Biochemist: How does a binder cover a patch of valine, isoleucine and leucine side chains while also satisfying the carboxylates, tyrosines and backbone groups around it? That is the problem posed by this site on a flavodoxin-like domain-containing protein from sordariomyceta.

The target sequence is: MSKTPIYLISVNKTPERAALLVGQLLDSLDNNNHGIVHIANASTLQELEVVVDTLVYPPGILICSSQWTAEEQDQAVTIAKASLSNIGVITIPPGLDVREGSEGILSFLKGAIQNLEVADDSK

The starting minibinder is: MSLEEYLEVEVSEKEYREAKRILLKAKQLRKILKVLEENGLENSEEYKKYKEKYEKIKREMKANGIEFEIDANGDLYILAFRIQ

This is the structural model for those sequences.
């Protein structure tokens, strides 16, 4: 009956904004999102190392904020994949929040989540 | 005195870095426990393992003279830095 949720982590310099955006994303995907739980956010690369070292069960999804530079996103992905080689990564194009606002971010994330599910099925 | 000021004055550089990392892990564990509670997972094996890790850190820090608390918002407070 109950399913083990897919754990999601985010890297975002503003934890409150991360919680709001991920919450909006999960609400838009399902009324009750029992499948995905936003378990942690890291505001820095150092904090991400702590998050990854702290998690007992591997998260399935990493979302990298558009507020991070492409280089910071690459570093975050490298840190995550050192221990979590199969984690699904979503990198929001840097600056998308400025160009398209939160609506643009949500539209991007919905598409990206669907693409992860398709890729996961093909493995 | 803030935690960072105390650590910089009272401990070696190595002890400072280790304590800071341990307390950051404790803060993360408390946040994880809260998320699991909010999702009805407080009886899960995940919750039990995270709680055990958190309580171990509290005991080890207390043995080193540091008592701390992390509130429901995830804010860390030093309650004592010398055991009476």
């Amino acid at each position: 009956m109950s399913k083990t949720p897919i754990y999601l982590i985010s890297v975002n310099k503003t934890p409150e904004r991360a919680a709001l955006l991920v919450g909006q994303l999960l609400d838009s995907l399902d009324n009750n999102n029992h499948g995905i739980v936003h378990i942690a956010n890291a505001s820095t690369l150092q904090e991400l190392e702590v998050v990854v070292d702290t998690l007992v069960y591997p998260p399935g999804i990493l979302i990298c904020s558009s507020q991070w530079t492409a280089e910071e996103q690459d570093q975050a992905v490298t840190i995550a994949k050192a221990s979590l080689s199969n984690i699904g990564v979503i990198t929001i194009p840097p600056g998308l929040d400025v160009r398209e606002g939160s609506e643009g971010i949500l539209s991007f994330l919905k598409g990206a989540i669907q693409n992860l599910e398709v890729a996961d099925d093909s493995k | 005195m803030s935690l960072e000021e105390y650590l910089e004055v009272e401990v070696s550089e190595k002890e400072y870095r280790e304590a800071k990392r341990i307390l950051l892990k404790a803060k993360q564990l408390r946040k994880i426990l809260k998320v699991l509670e909010e999702n009805g997972l407080e009886n899960s094996e995940e919750y039990k393992k995270y709680k055990e890790k958190y309580e171990k850190i509290k005991r080890e820090m207390k043995a080193n003279g540091i008592e701390f608390e992390i509130d429901a918002n995830g804010d860390l407070y030093i309650l004592a830095f010398r055991i009476q």

Structural biologist: Nothing here comes from an assay; the structures and all effects on binding are computed predictions. On the binder's second helix, Arg21 and Lys25 form salt bridges with target Asp53, Gln28 and Leu29 meet target Thr54, and Ile32, Val35 and Leu36 gather around target Ile39. Its third helix lies along the target loop running from Leu55 to Tyr57. This design is the first baseline, and a variant replaces it only by ranking higher.

Biochemist: What does L7E/V35I do?

Structural biologist: It ranks about level with the baseline, which stays. Binder position 7, on the first helix, makes no lasting contact with the target as leucine or glutamate. Ile35 rests against target Ile39 just as valine does, so the extra carbon brings no evident benefit.

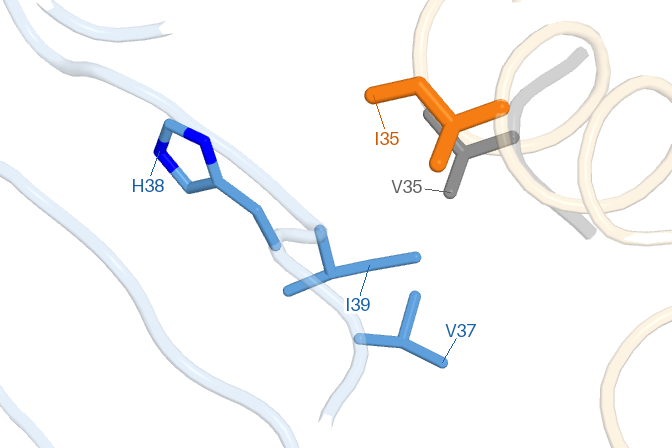
V35I beside target Val37, His38 and Ile39, with the old side chain in gray, the new one in orange and target residues in blue. The close-ups each come from a single predicted structure, whose polar contacts are dashed; the text follows the consensus of the predictions, so the two can differ.

Biochemist: And K25S/N39W, both on the second helix?

Structural biologist: Predicted binding is essentially unchanged, and neither mutation is kept. Ser25 trades the lysine's salt bridge with target Asp53 for a hydrogen bond to target Thr54. Trp39 lies against target Val37, as the asparagine does, and binder Tyr50 picks up contact with target Tyr57. The gains may simply offset the loss.

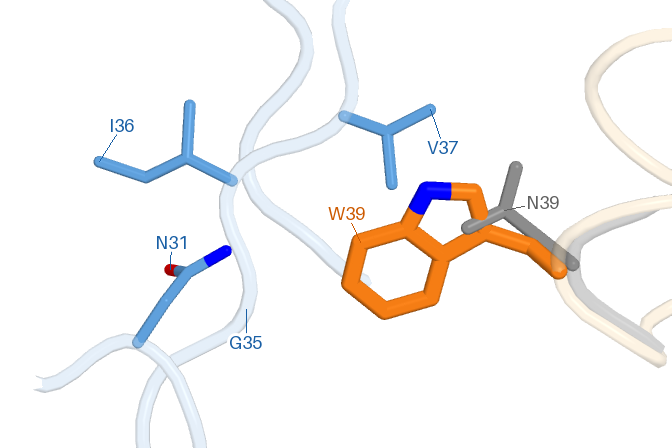
N39W with target Asn31, Gly35, Ile36 and Val37.

Biochemist: What about E45R/Y50R on the third helix?

Structural biologist: That variant is predicted to bind far more weakly. In the baseline, binder Glu45 only grazes target Tyr57, whereas Tyr50 covers target Leu55 and Val56 and hydrogen-bonds to the Val56 backbone. The variant cannot be placed reliably, so its contacts are unknown. Replacing a ring on nonpolar surface with a charge is the likelier cause, though the mutations are not separated.

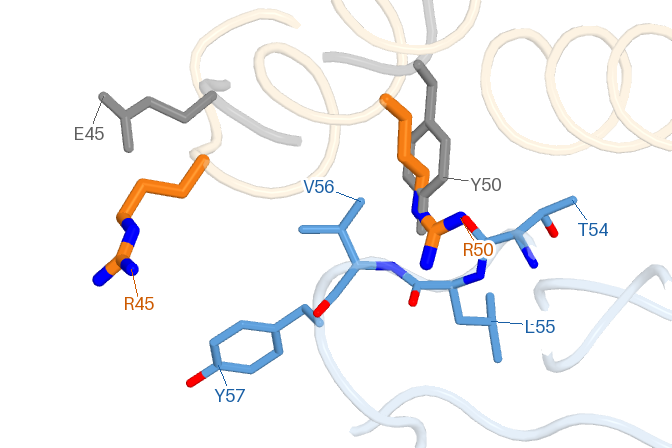
Y50R and E45R with target Thr54, Leu55, Val56 and Tyr57.

Biochemist: How does R21H/L36Y compare?

Structural biologist: It ranks about the same, so the baseline holds. His21 gives up the salt bridge and only brushes target Val50 and Asp53. Tyr36 keeps the contact with target Ile39 and adds a hydrogen bond to target Tyr7. However, binder Glu46 loses its own bond to that tyrosine and binder Asn39 leaves target Val37, so this looks like an even exchange.

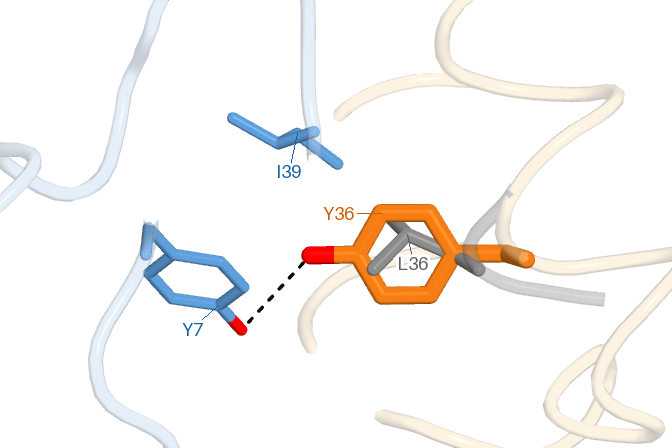
L36Y with target Tyr7 and Ile39.

Biochemist: What happens with Q28S/E46Y?

Structural biologist: The pair is predicted to impair binding severely. Binder Gln28 normally lies across target Val51 and Thr54, while Glu46 hydrogen-bonds to target Tyr7 and touches target Tyr57. No dependable model of the new complex emerges. Serine may be too short to fill the glutamine's place, tyrosine may be too bulky at 46, or both.

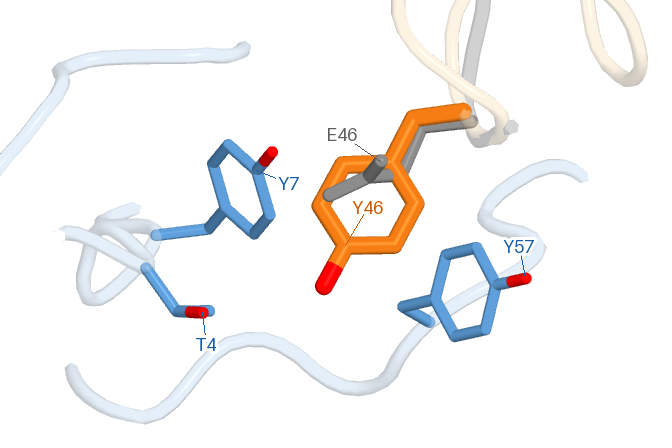
E46Y with target Thr4, Tyr7 and Tyr57.

Biochemist: And K25Q/L29E?

Structural biologist: It is a much poorer predicted binder, with no trustworthy placement. It removes the lysine that pairs with target Asp53 and puts a carboxylate where binder Leu29 meets target Thr54. Since the variant with Ser25 tolerates losing that salt bridge, I suspect the new negative charge near an acidic target helix, perhaps aggravated by the missing lysine.

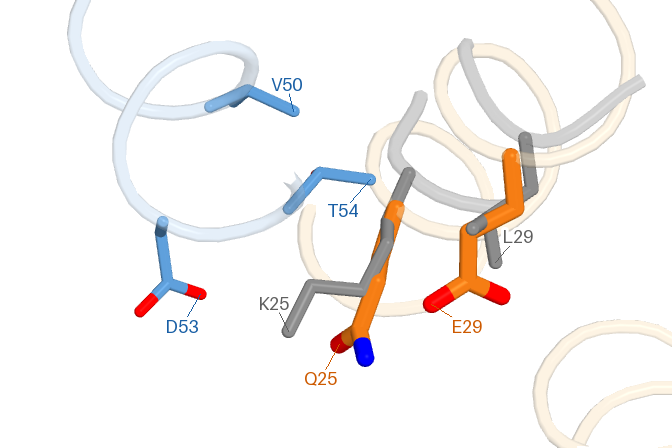
K25Q and L29E with target Val50, Asp53 and Thr54, the variant overlaid on the earlier design's pose.

Biochemist: What does R21Y/K53Y do?

Structural biologist: This variant is predicted to bind more tightly and becomes the baseline. Tyr21 replaces the salt bridge to target Asp53 with a hydrogen bond, and lies against both that residue and target Val50. Binder Tyr53 loses the lysine's hydrogen bond to the target Thr54 backbone but rests on Thr54 and Val56, while binder Tyr50 gains contact with target Tyr57. Tyrosine plausibly suits this mixed surface by offering a nonpolar face and a polar tip, although neither mutation can be credited alone.

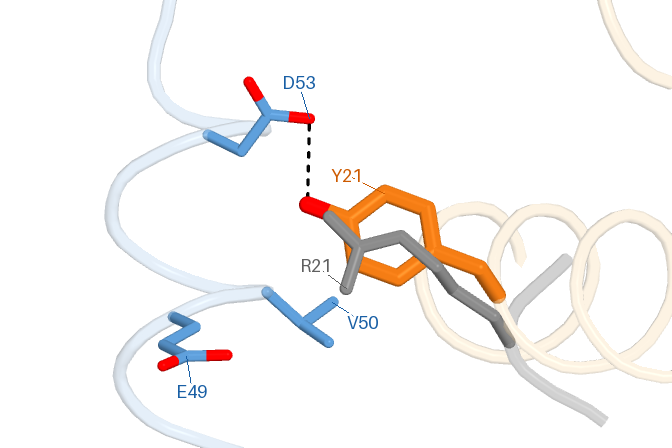
R21Y with target Glu49, Val50 and Asp53.

Biochemist: From that baseline, what about L41D/Y53F?

Structural biologist: It ranks far lower. In a binder loop, Leu41 only skims target Pro5 and Val37, whereas Asp41 hydrogen-bonds to target Ser2. Phe53 keeps target Val56 but loses Thr54. The whole binder shifts: its Lys25 leaves the salt bridge for target Val56, and its Gln28 exchanges packing against target Val51 and Thr54 for a backbone hydrogen bond. The new contacts apparently fail to compensate, and either mutation could drive the shift.

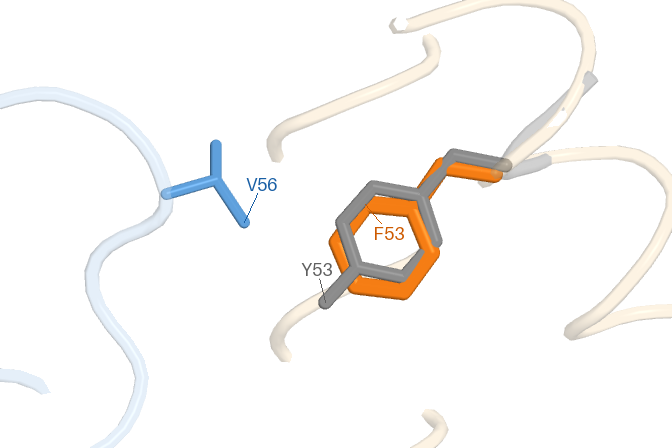
Y53F with target Val56, the old binder overlaid on the new pose.

Biochemist: How does N39Y/E46R fare?

Structural biologist: These mutations are predicted to destabilize the complex greatly, leaving its geometry uncertain. They replace binder Asn39, next to target Val37, and Glu46, next to target Tyr7 and Tyr57. An aromatic residue at 39 is tolerated in the tryptophan variant, so suspicion falls more on the long, positively charged Arg46.

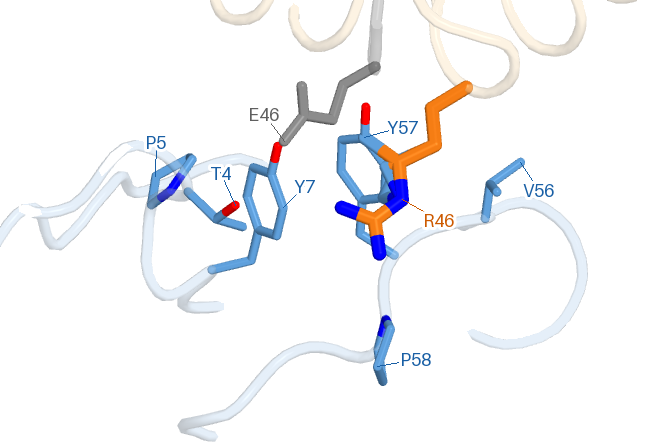
E46R with target Thr4, Pro5, Tyr7 and Tyr57.

Biochemist: And L24K/E46Y?

Structural biologist: Much weaker binding is predicted, with no reliable arrangement of the two chains. Binder Leu24 sits against target Val50 in the baseline, and lysine would bring a charge to that nonpolar contact. Tyr46 again replaces the glutamate beside the two target tyrosines. Its presence in two poor variants is suggestive, but each has another plausible culprit.

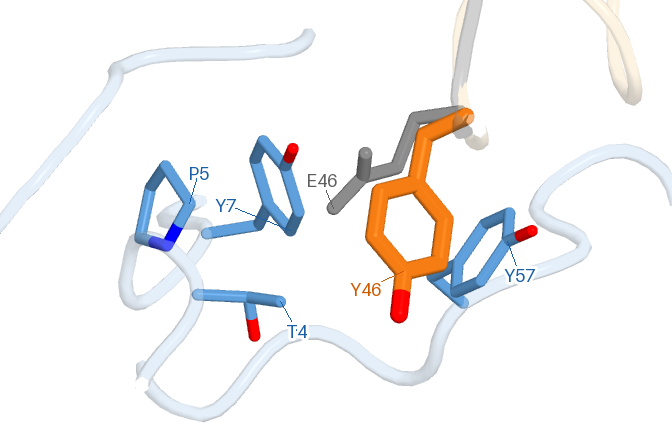
E46Y with target Thr4, Pro5, Tyr7 and Tyr57, the variant overlaid on the earlier design's pose.

Biochemist: What about L29N/K49V?

Structural biologist: It is a comparable predicted binder and is not carried forward. Asn29 has only a glancing contact with target Thr54, where leucine packs more fully. Val49 meets target Val56 and Tyr57 as lysine does, suggesting that this contact needs no charge. Binder Tyr53 also loses touch with target Val56, without an evident net cost.

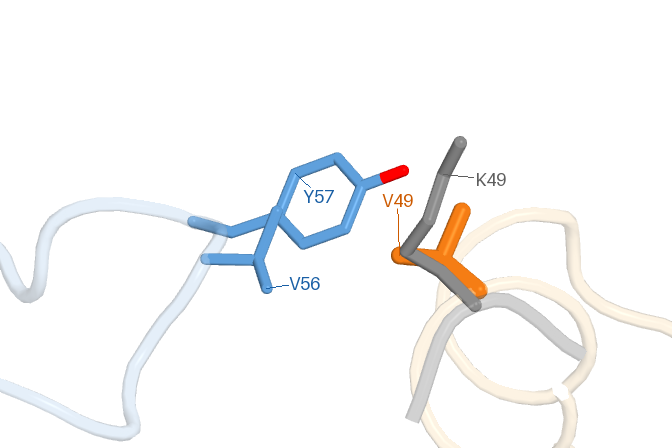
K49V with target Val56 and Tyr57.

Biochemist: What happens with L29H/E46K?

Structural biologist: It ranks far below the baseline. Without a credible placement, I cannot say what replaces the contacts of binder Leu29 with target Thr54, or of Glu46 with target Tyr7 and Tyr57. Position 29 accepts asparagine in the previous variant, though histidine may behave differently. Lys46 resembles Arg46, which points again to a long cation fitting badly there.

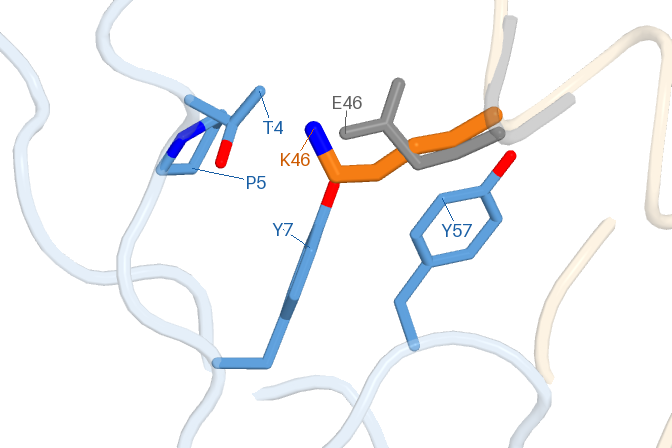
E46K with target Thr4, Pro5, Tyr7 and Tyr57, the variant overlaid on the earlier design's pose.

Biochemist: And Y21F/K25A?

Structural biologist: Together they are predicted to impair binding. Phe21 still lies against target Val50 and Asp53 but has no hydroxyl for the hydrogen bond. Ala25 loses the salt bridge and scarcely reaches target Val50 and Thr54. Target Asp53 thus loses both polar partners. The level-ranking variants with His21 or Ser25 each retain one, which suggests that this carboxylate needs at least one.

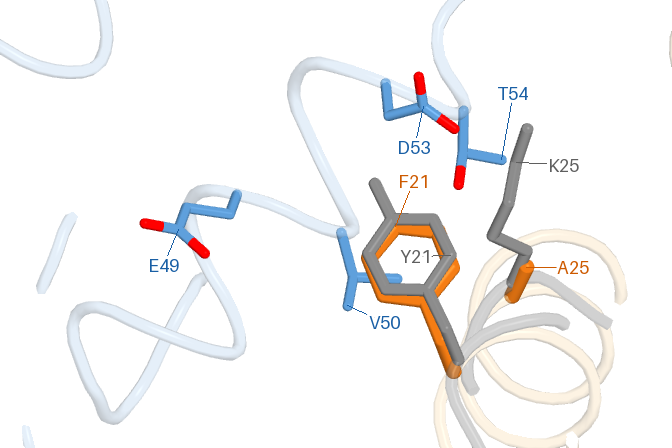
Y21F and K25A with target Glu49, Val50, Asp53 and Thr54.

Biochemist: How does Y21M/Y50M compare?

Structural biologist: It is a far poorer predicted binder. Met21 loses target Asp53 and makes only faint contact with target Gln46 and Val50. Met50 lies against target Thr54, Leu55 and Val56, but lacks the tyrosine's contact with target Tyr57 and its hydrogen bonds to the Val56 and Tyr57 backbone. Contacts elsewhere rearrange, with gains and losses. A flexible nonpolar chain seems an inadequate substitute for ring and hydroxyl at one or both positions.

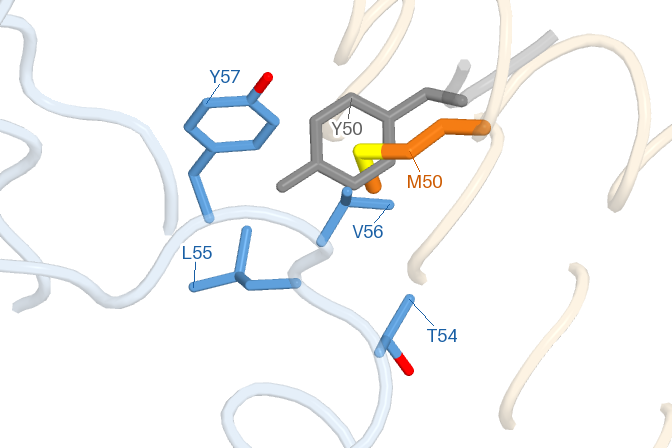
Y50M with target Thr54, Leu55, Val56 and Tyr57.

Biochemist: What does M1S/E46P do?

Structural biologist: It is predicted to improve binding, and both mutations join the baseline. Binder residue 1 has no persistent target contact in either form. Pro46 gives up the hydrogen bond and packing with target Tyr7 and keeps only target Tyr57, so the contacts do not explain the gain. Proline may steady the early part of the third helix, or fit where tyrosine, arginine and lysine do not, but a contribution from Ser1 cannot be excluded.

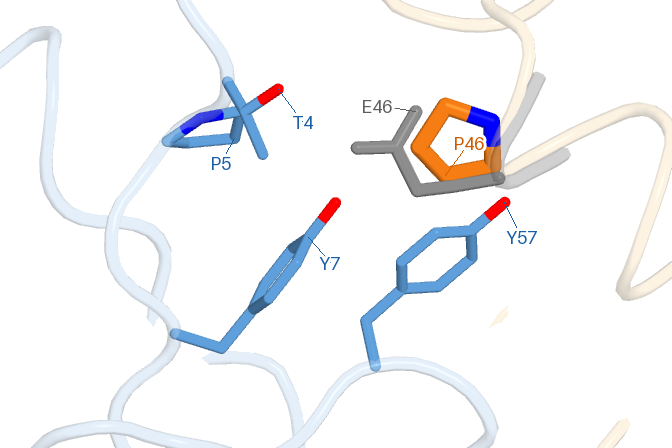
E46P with target Thr4, Pro5, Tyr7 and Tyr57.

Biochemist: And L7I/I32K?

Structural biologist: The pair is predicted to destabilize the complex sharply, and no convincing bound structure results. Binder Leu7 has no regular target contact, and its position tolerates glutamate in an earlier variant. Binder Ile32 sits against target Ile39, so the probable cause is the cost of burying a lysine's charge on that nonpolar surface.

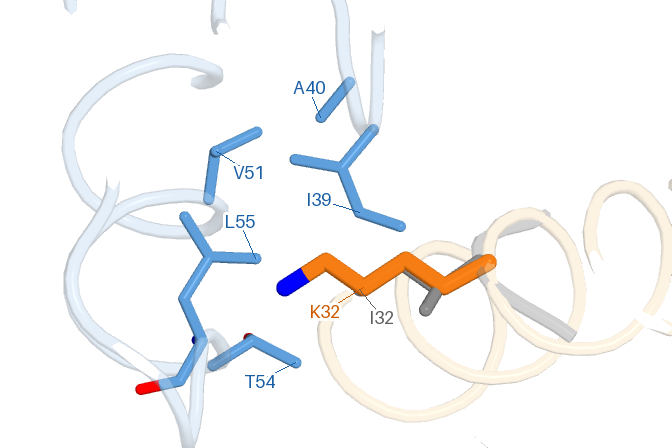
I32K with target Ile39, Ala40, Val51, Thr54 and Leu55, the variant overlaid on the earlier design's pose.

Biochemist: Which design ranks highest overall?

Structural biologist: The one carrying M1S/R21Y/E46P/K53Y. It ranks far higher than the start, and its interface is predicted with confidence.

Its sequence is: SSLEEYLEVEVSEKEYREAKYILLKAKQLRKILKVLEENGLENSEPYKKYKEYYEKIKREMKANGIEFEIDANGDLYILAFRIQ

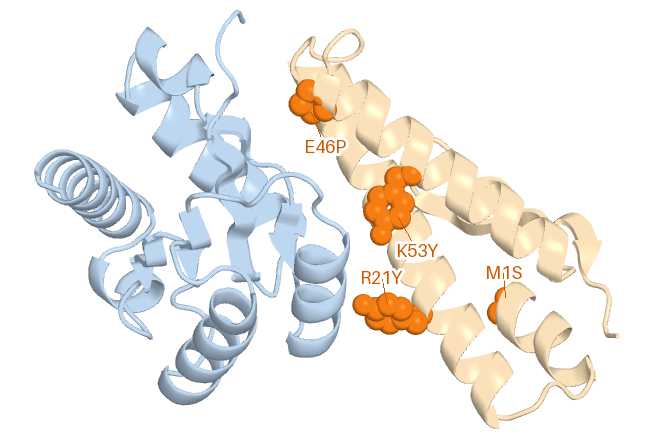
The whole final complex, with the target in pale blue, the binder in pale orange and side chains that differ from the start as orange spheres.

Biochemist: So what does this target want from a binder?

Structural biologist: The predictions favor a nonpolar center, with binder Ile32, Val35 and Leu36 around target Ile39, and Leu24 and Gln28 over target Val50, Val51 and Thr54. They favor polar partners for the target's acids: binder Tyr21 and Lys25 for Asp53, with Lys31 also reaching Glu47 in the final model. Along the target loop, they favor binder Tyr50 for both packing and backbone hydrogen bonds, Tyr53 against target Val56, and a compact Pro46 against target Tyr57. Binder position 49 appears more permissive.

Because the mutations come in pairs, individual preferences remain inferences. With that caution, the predictions argue against charges at binder positions 24, 29, 32 and 50, against bulky or positive side chains at 46, against giving up the interface tyrosines, and against leaving target Asp53 without a polar partner.